How does a small protein grip a surface that mixes oily side chains with polar groups? The site on this target, a carboxymuconolactone decarboxylase family protein from Bacteroidota, is built from helices and a loop, with aromatic rings lying among amides and charges. A binder has to cover the rings while offering partners to any polar groups it takes out of water.

Target sequence: MLDDYVAAYNSFRANSGFTPQEQEVVFLSIAYVNNCTYCMAAHSFVGDNMTHVPVEVTDAIRSNSDIPDVKLKALSLFAKSVTMNRGLPTETDIENFLSAGYTQNHILAVISGVGVKTMSNYFNHIFNTPIDDAFKGRVWEKN

Starting minibinder, 65 residues: RLDVRALKEELMEKQKRYYSEKYADEGIYAVAEYDEKAGAYVVELYRDDDDDGDPLETIFVALFG

Predicted complex (target, then binder):
């Protein structure tokens, strides 16, 4: 199980075709839908300090509010739709994603990201993973 | 009872290996540790030929994140 997770995670980071900011938006959006408090804290911190997601984008994902970047908004909405609907986004969801400038390969990458984050989100739920001290400034609860 | 600590350590060792293999032909090696000041696991990248240098990069690893 850990080998599969590590391989999928590292492949997503290296091969998704998303920028580091987009990668974090995908992970945050999935973790939001799956209610993973560990991943929301961790990826908010990583977005702030490593991949440099604008704080207003991260905060909008965390509160499920309007994202102030047209392309990142389309990415987040698509990742949330795929996750929430168990891989059954509407034709409109797909059209909006492609119209924002994403490609069919990016759809495959979002599917990969959902797989990666489902493994980590479910692990953290079942094992009650403690939030690392570094991430505690970004603890999150869904309203 | 579920043992998160041993799994975190195993995952951290796998990430160290991944980065070491990824950069092996560039003269860069990886060190993985829990950084107590930062309060997180990190992977630090170093050049082979710079024994007393600062890391080229520090990657915060959200284990199971």

Every structure and outcome here is a computed prediction of interface quality, untested by experiment. Each mutant is made from the best design so far, called the template.

What happens if the binder changes leucine 11 to phenylalanine, phenylalanine 60 to tyrosine and glycine 65 to leucine? Leu11, in the first helix, rests on target Tyr5, and Phe60, in the third strand, on target Phe45 and Met50. The backbone of terminal Gly65 hydrogen-bonds to target His43 and Lys117.

The mutant is predicted to be tolerated, with no clear gain, so the template stays. Phe11 reaches target Leu2, Tyr5 and Val6, and Tyr60 keeps the same partners, but the binder's tail gives up several backbone hydrogen bonds while finding a new one to target Tyr5. Better helix packing may offset a poorer tail fit.

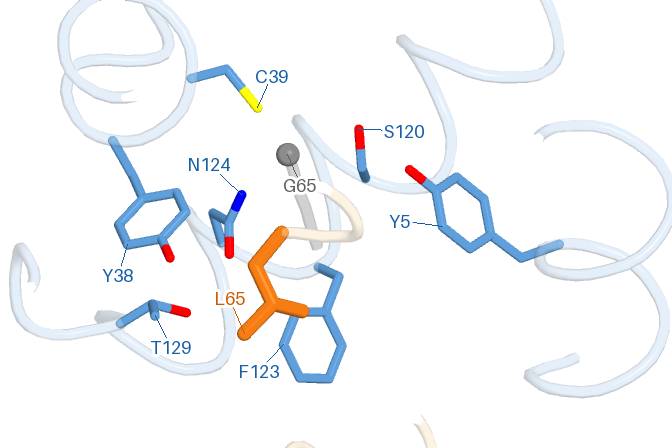
Glycine 65 to leucine, with the old residue gray, the new one orange and target residues, including Tyr5 and Ser120, blue. In every panel, a dashed line is a polar contact in that particular model; a bond that most other predictions lack is treated as absent in the text.

What about leucine 2 to phenylalanine, valine 4 to histidine and phenylalanine 60 to valine? Leu2, in the opening loop, touches target Ile126 and Phe127, helical Val4 touches target Phe127, and Phe60 covers target Phe45 and Met50.

The predicted effect is positive, and this becomes the template. Phe2 lies against target Phe123 and Phe127. His4 hydrogen-bonds to the backbone of target Phe127 and extends to Thr129 and Pro130, while Val60 adds target Phe135. Histidine plausibly suits this target loop by offering both a flat face and a polar nitrogen, though the substitutions share the credit.

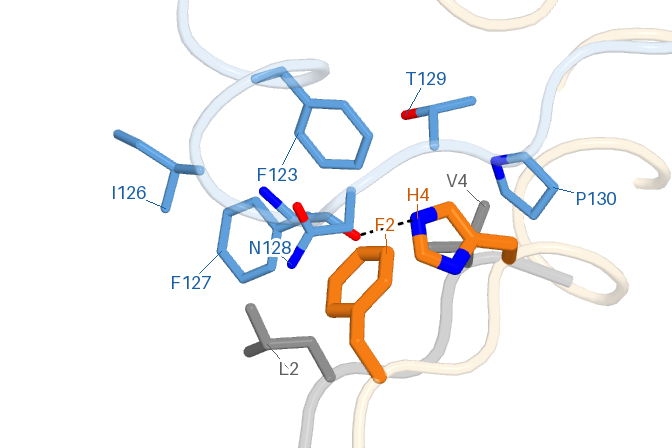
Valine 4 to histidine and leucine 2 to phenylalanine, beside target Phe123, Phe127, Thr129 and Pro130.

How does the binder respond to changing phenylalanine 2 to histidine and phenylalanine 64 to histidine? Both rings touch target Phe123. Phe2 also meets target Phe127, and Phe64, in the tail, meets target Met1, Leu2, Tyr5 and Ser120.

This pair is predicted to be severely damaging. No reliable binding arrangement emerges, so we can only infer that histidine is too polar for one or both of these largely hydrophobic spots.

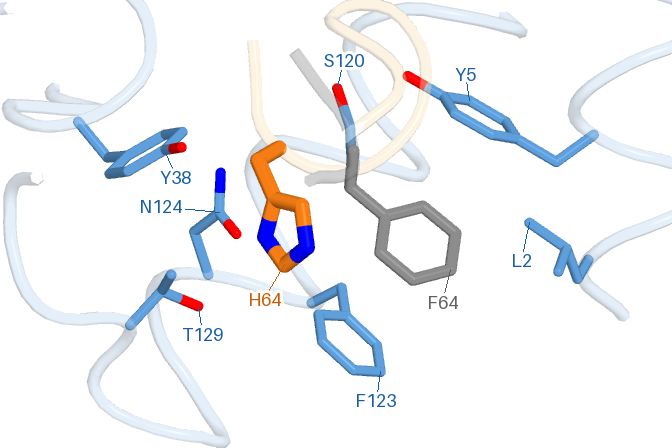
Phenylalanine 64 to histidine, among target Leu2, Tyr5, Ser120 and Phe123.

What follows from glutamate 10 to glutamine, lysine 22 to arginine and glycine 65 to glutamine? On the helix, Glu10 leans on target Leu2 and Lys22 grazes target Ala14. The Gly65 backbone bonds to target Tyr5, His43 and Lys117.

The predicted effect is strongly negative, and the binder cannot be placed with confidence. Glutamine might disturb the terminal bonds, but leucine was tolerated there, so bulk alone is no explanation.

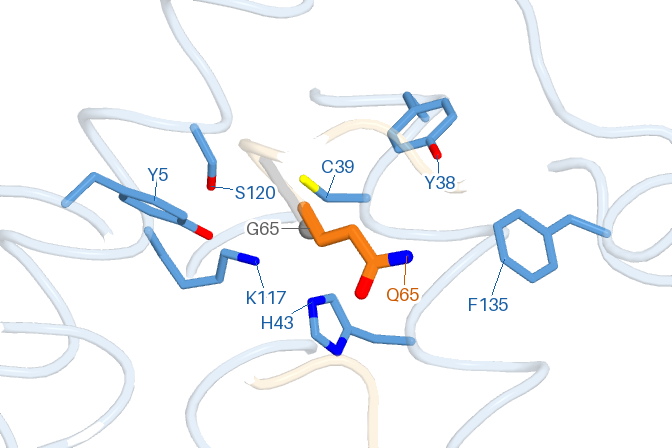
Glycine 65 to glutamine, near target Tyr5, His43 and Lys117.

Where do histidine 4 to valine, alanine 40 to serine and alanine 62 to proline lead? His4 holds the target loop around Phe127, Ala40 in the second strand brushes target Ala134, and Ala62 in the tail touches target Tyr38 and Phe135.

Together they are predicted to be damaging, and the template stands. Valine cannot make histidine's side-chain hydrogen bond, a possible cause, but the modelled complex is too uncertain to assign blame.

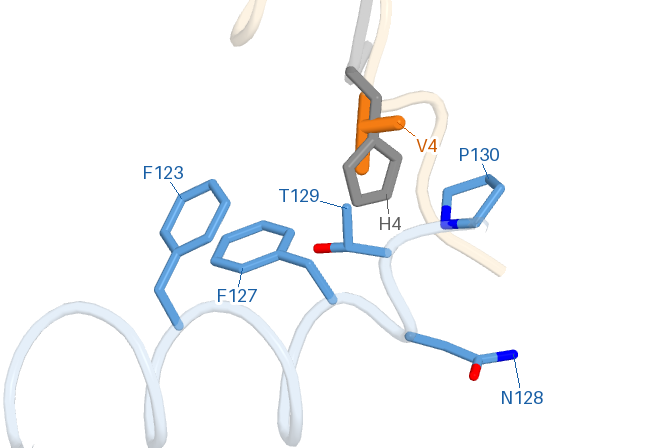
Histidine 4 to valine, by target Phe127, Thr129 and Pro130.

What would you expect from leucine 7 to methionine with phenylalanine 64 to leucine? Helical Leu7 contacts target Leu2 and Phe123, and Phe64 occupies the adjoining patch around target Tyr5 and Phe123.

The mutant is predicted to be advantageous, and both substitutions carry forward. Met7 keeps the same partners, while Leu64 retains target Tyr5 and Phe123 and a backbone bond to target Asn124. The contacts do not explain the gain, although flexible methionine and smaller leucine may fit together more comfortably.

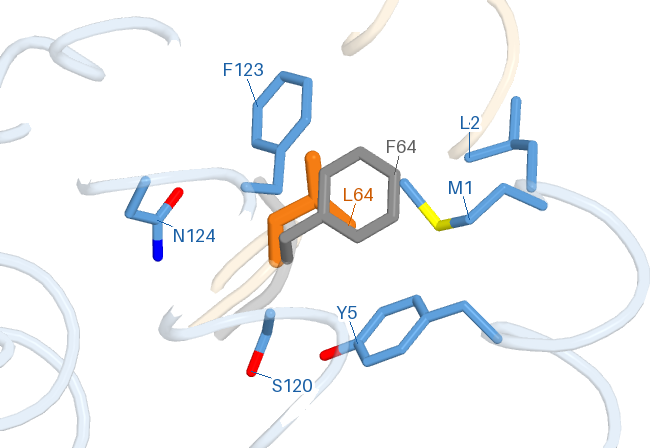
Phenylalanine 64 to leucine, with target Tyr5, Phe123 and Asn124.

And if we change glutamine 15 to glutamate, tyrosine 18 to alanine and leucine 64 to alanine? From the helix, Gln15 hydrogen-bonds to target Asn10 and Tyr18 lies against it, while Leu64 covers target Tyr5 and Phe123.

Here the predicted effect is negative. Glu15 preserves the bond, but Ala18 hardly reaches target Asn10, and the tail rearranges, placing Ala64 by target Tyr38 and Cys39. The alanines probably leave too much surface uncovered.

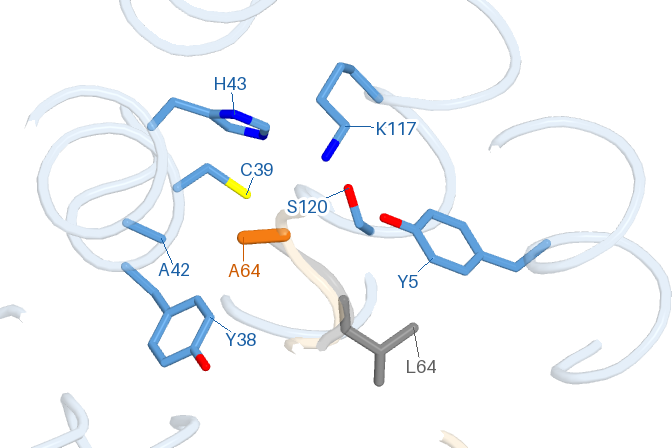
Leucine 64 to alanine, with target Tyr5, Tyr38, Cys39, His43 and Lys117.

How do alanine 38 to isoleucine and alanine 62 to proline fare? The binder's Ala38, in a loop, skims target Ala134, and its Ala62 touches target Phe135.

They are predicted to be advantageous and enter the template. Ile38 reaches target Phe45, and Pro62 nestles against target Tyr38, Ala42 and Phe135, although binder Lys8 loses its salt bridge to target Asp132. Added hydrophobic contact and a stiffer tail are likely reasons. The same proline appeared in a damaging mutant, so a group's result need not apply to each member.

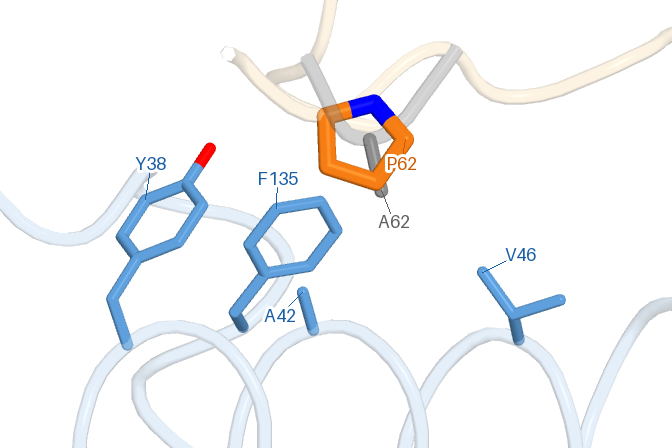
Alanine 62 to proline, near target Tyr38, Ala42, Val46 and Phe135.

What comes of arginine 5 to glutamate, arginine 47 to aspartate and aspartate 51 to proline? These sit in the binder's helix, second strand and a loop, respectively, and none has lasting contact with the target.

The predicted effect is negative and large. The new residues also stay off the target, yet His4 slips from target Phe123 and Phe127, and binder Gly39 loses its backbone bond to target Ala134. The cause is unclear, but extra negative charge or a constrained loop could act indirectly.

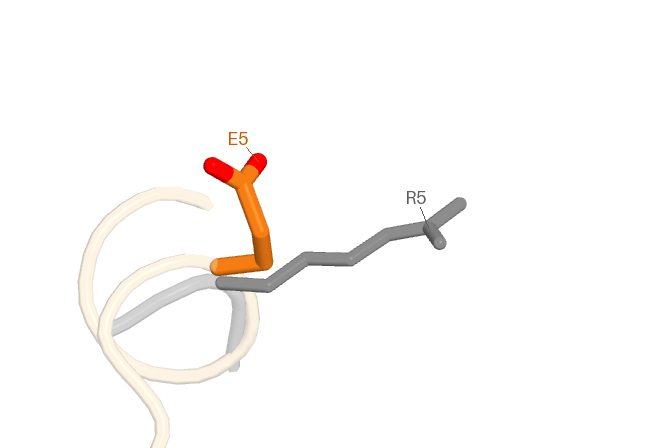
Arginine 5 to glutamate, with no target residue near enough to draw.

What if we change methionine 7 to leucine and valine 60 to isoleucine? Met7 touches target Leu2 and Phe123, and Val60 sits among target Val46, Met50 and Phe135.

Conservative as it looks, this mutant is predicted to be highly damaging. Leu7 keeps its partners, but Ile60 retains only target Met50, and the binder's second strand loses contacts with target Ala134 and Phe135. Since larger rings were accommodated at position 60 earlier, isoleucine's shape in this template is a likelier problem than its size, and losing methionine may contribute.

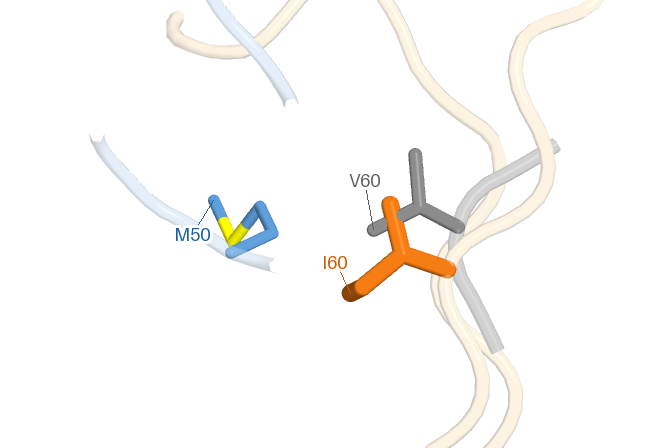
Valine 60 to isoleucine near target Met50, with the old binder overlaid on the new pose.

How about methionine 7 to lysine, lysine 8 to tyrosine and proline 62 to lysine? Met7 rests on target Leu2 and Phe123, neighbouring Lys8 just reaches target Asp132, and Pro62 meets target Tyr38, Ala42 and Phe135.

The combination is predicted to be damaging. Tyr8 gains hydrogen bonds to target Tyr38 and Asp132, but Lys7 nearly leaves its hydrophobic patch. Lys62 bonds to target Tyr9 while approaching the positive charge of target Arg13. Lost packing and repulsion probably outweigh the new bonds.

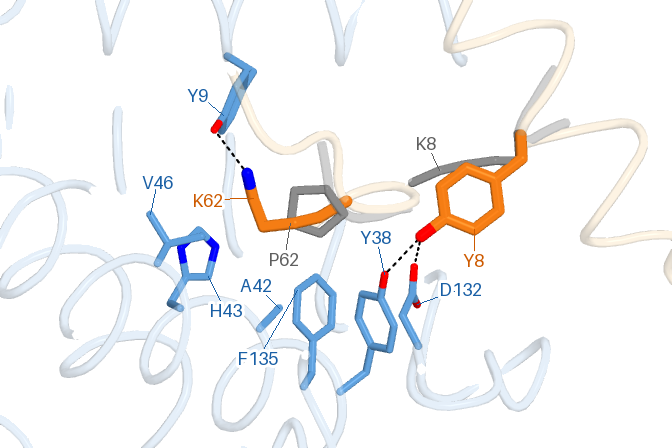
Proline 62 to lysine and lysine 8 to tyrosine, with target Tyr9, Tyr38, Asp132 and Phe135.

What do glutamine 15 to leucine and tyrosine 34 to leucine do? Gln15 bonds to target Asn10, and Tyr34, in the first strand, lightly contacts target Asp133.

Their predicted effect is sharply negative. Leu15 only brushes target Val6 and Asn10, Leu34 finds no stable partner, and the binder shifts. Leucine's side chain cannot hydrogen-bond, so the helix may have lost a polar contact that positions it.

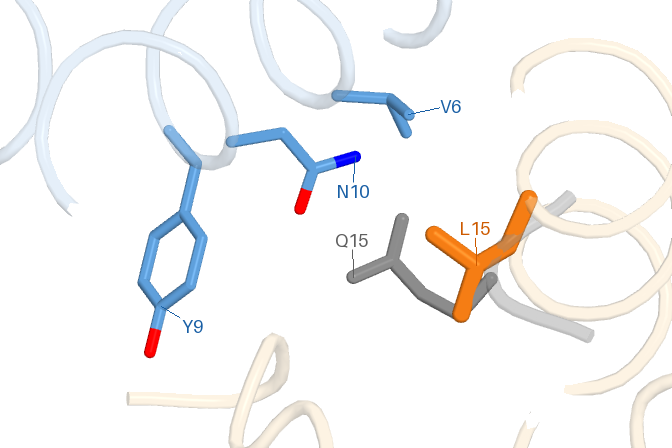
Glutamine 15 to leucine, beside target Val6, Tyr9 and Asn10.

What happens with histidine 4 to valine and leucine 63 to phenylalanine? His4 bonds to the backbone of target Phe127 and packs along that loop, while Leu63, in the tail, touches target Phe123 and Thr129.

This mutant is predicted to be very damaging. Phe63 keeps leucine's contacts, whereas Val4 touches only target Phe123. Both mutants that restore valine thus suggest that histidine's hold on the loop matters, though crowding by Phe63 remains possible.

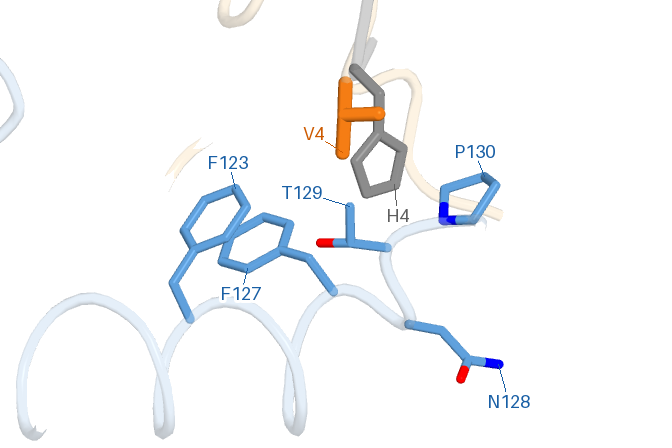
Histidine 4 to valine, with target Phe123, Phe127, Thr129 and Pro130.

Where do tyrosine 18 to phenylalanine, proline 62 to serine and leucine 64 to glutamine take us? Tyr18 lies on target Asn10, Pro62 against target Tyr38, Ala42 and Phe135, and Leu64 in the patch around target Tyr5 and Phe123.

The predicted effect is strongly negative, leaving no trustworthy model of the complex. A reasonable inference is that polar side chains in the tail are poor partners for these aromatic surfaces.

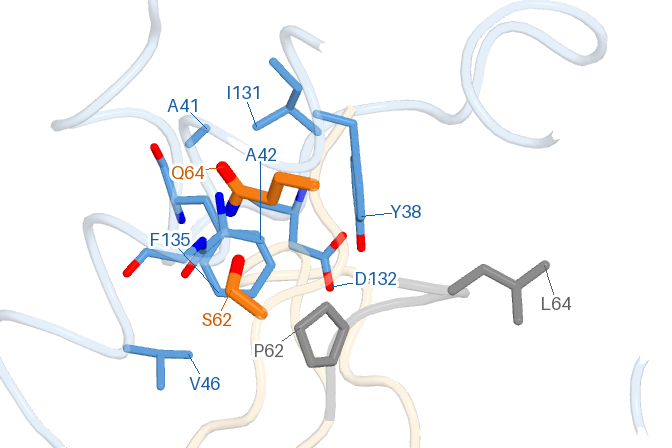
Leucine 64 to glutamine and proline 62 to serine, overlaid on the template's pose, with target Tyr38, Ala42 and Phe135.

What results from leucine 11 to phenylalanine, methionine 12 to alanine and glutamate 21 to alanine? All lie in the first helix, where Leu11 now touches target Leu2 and the others make no persistent target contact.

The set is predicted to be advantageous and becomes the template. Phe11 spreads across target Tyr5, Val6 and Tyr9. Binder Lys8 regains its salt bridge to target Asp132 and bonds to the backbone of target Pro130, although His4 and Ile38 lose some packing. The broader ring probably helps, this time without an altered tail, but the alanines could contribute from outside the interface.

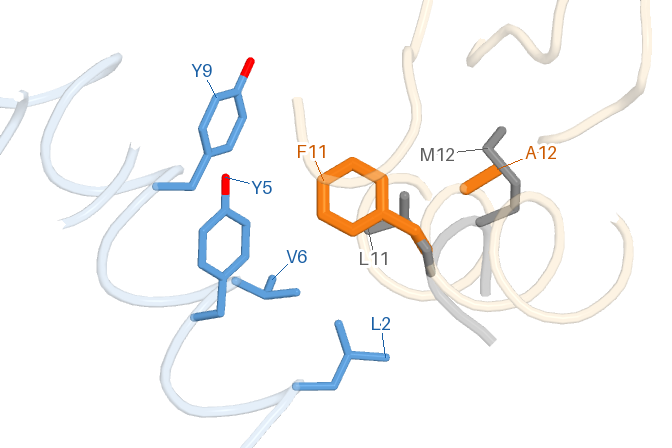
Leucine 11 to phenylalanine and methionine 12 to alanine, with target Leu2, Tyr5, Val6 and Tyr9.

What of tyrosine 29 to phenylalanine and glutamate 36 to lysine? Neither Tyr29, in the binder's first strand, nor Glu36, in a loop, steadily touches the target.

The pair is predicted to be tolerated, essentially neutral, and the template is unchanged. Both new side chains remain away from the interface, which may be why little happens.

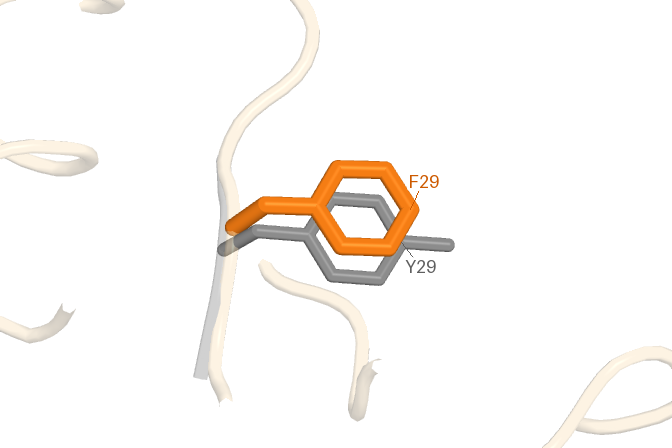
Tyrosine 29 to phenylalanine, with no target residue close enough to show.

The best design therefore carries Phe2, His4, Met7, Phe11, Ala12, Ala21, Ile38, Val60, Pro62 and Leu64. Its interface is confidently modelled and predicted to be far better than the starting one.

Final sequence: RFDHRAMKEEFAEKQKRYYSAKYADEGIYAVAEYDEKIGAYVVELYRDDDDDGDPLETIVVPLLG

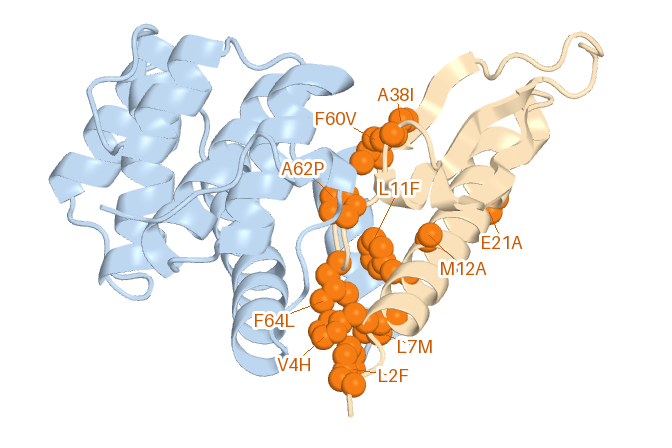
The whole final complex, with the target pale blue, the binder pale orange and side chains that differ from the start as orange spheres.

So what does this target want? At the binder's opening loop and helix, the predictions favor hydrophobic side chains: Phe2 and Met7 around target Phe123, and Phe11 over target Tyr5, Val6 and Tyr9. They favor polar partners alongside, with His4 bonding to the backbone of target Phe127 and Gln15 to target Asn10. Binder Lys14 and Lys8 pair with target Asp3 and Asp132, though the latter bridge also appears in damaging mutants.

In the strands and tail, the predictions favor compact Val60 by target Met50 and Phe135, Pro62 against target Tyr38 and Ala42, and Leu64 on target Tyr5 and Phe123. Backbone bonds complete the modelled interface, from Gly39 to target Asp133 and Ala134 and from Gly65 to target His43 and Lys117. Because substitutions came in groups, the cautions are inferences: the predictions disfavor polar or charged side chains at binder positions 2, 7, 62 and 64, alanine at 18 or 64, isoleucine at 60, loss of hydrogen bonding at 4 or 15, and wholesale charge reversal even away from the interface.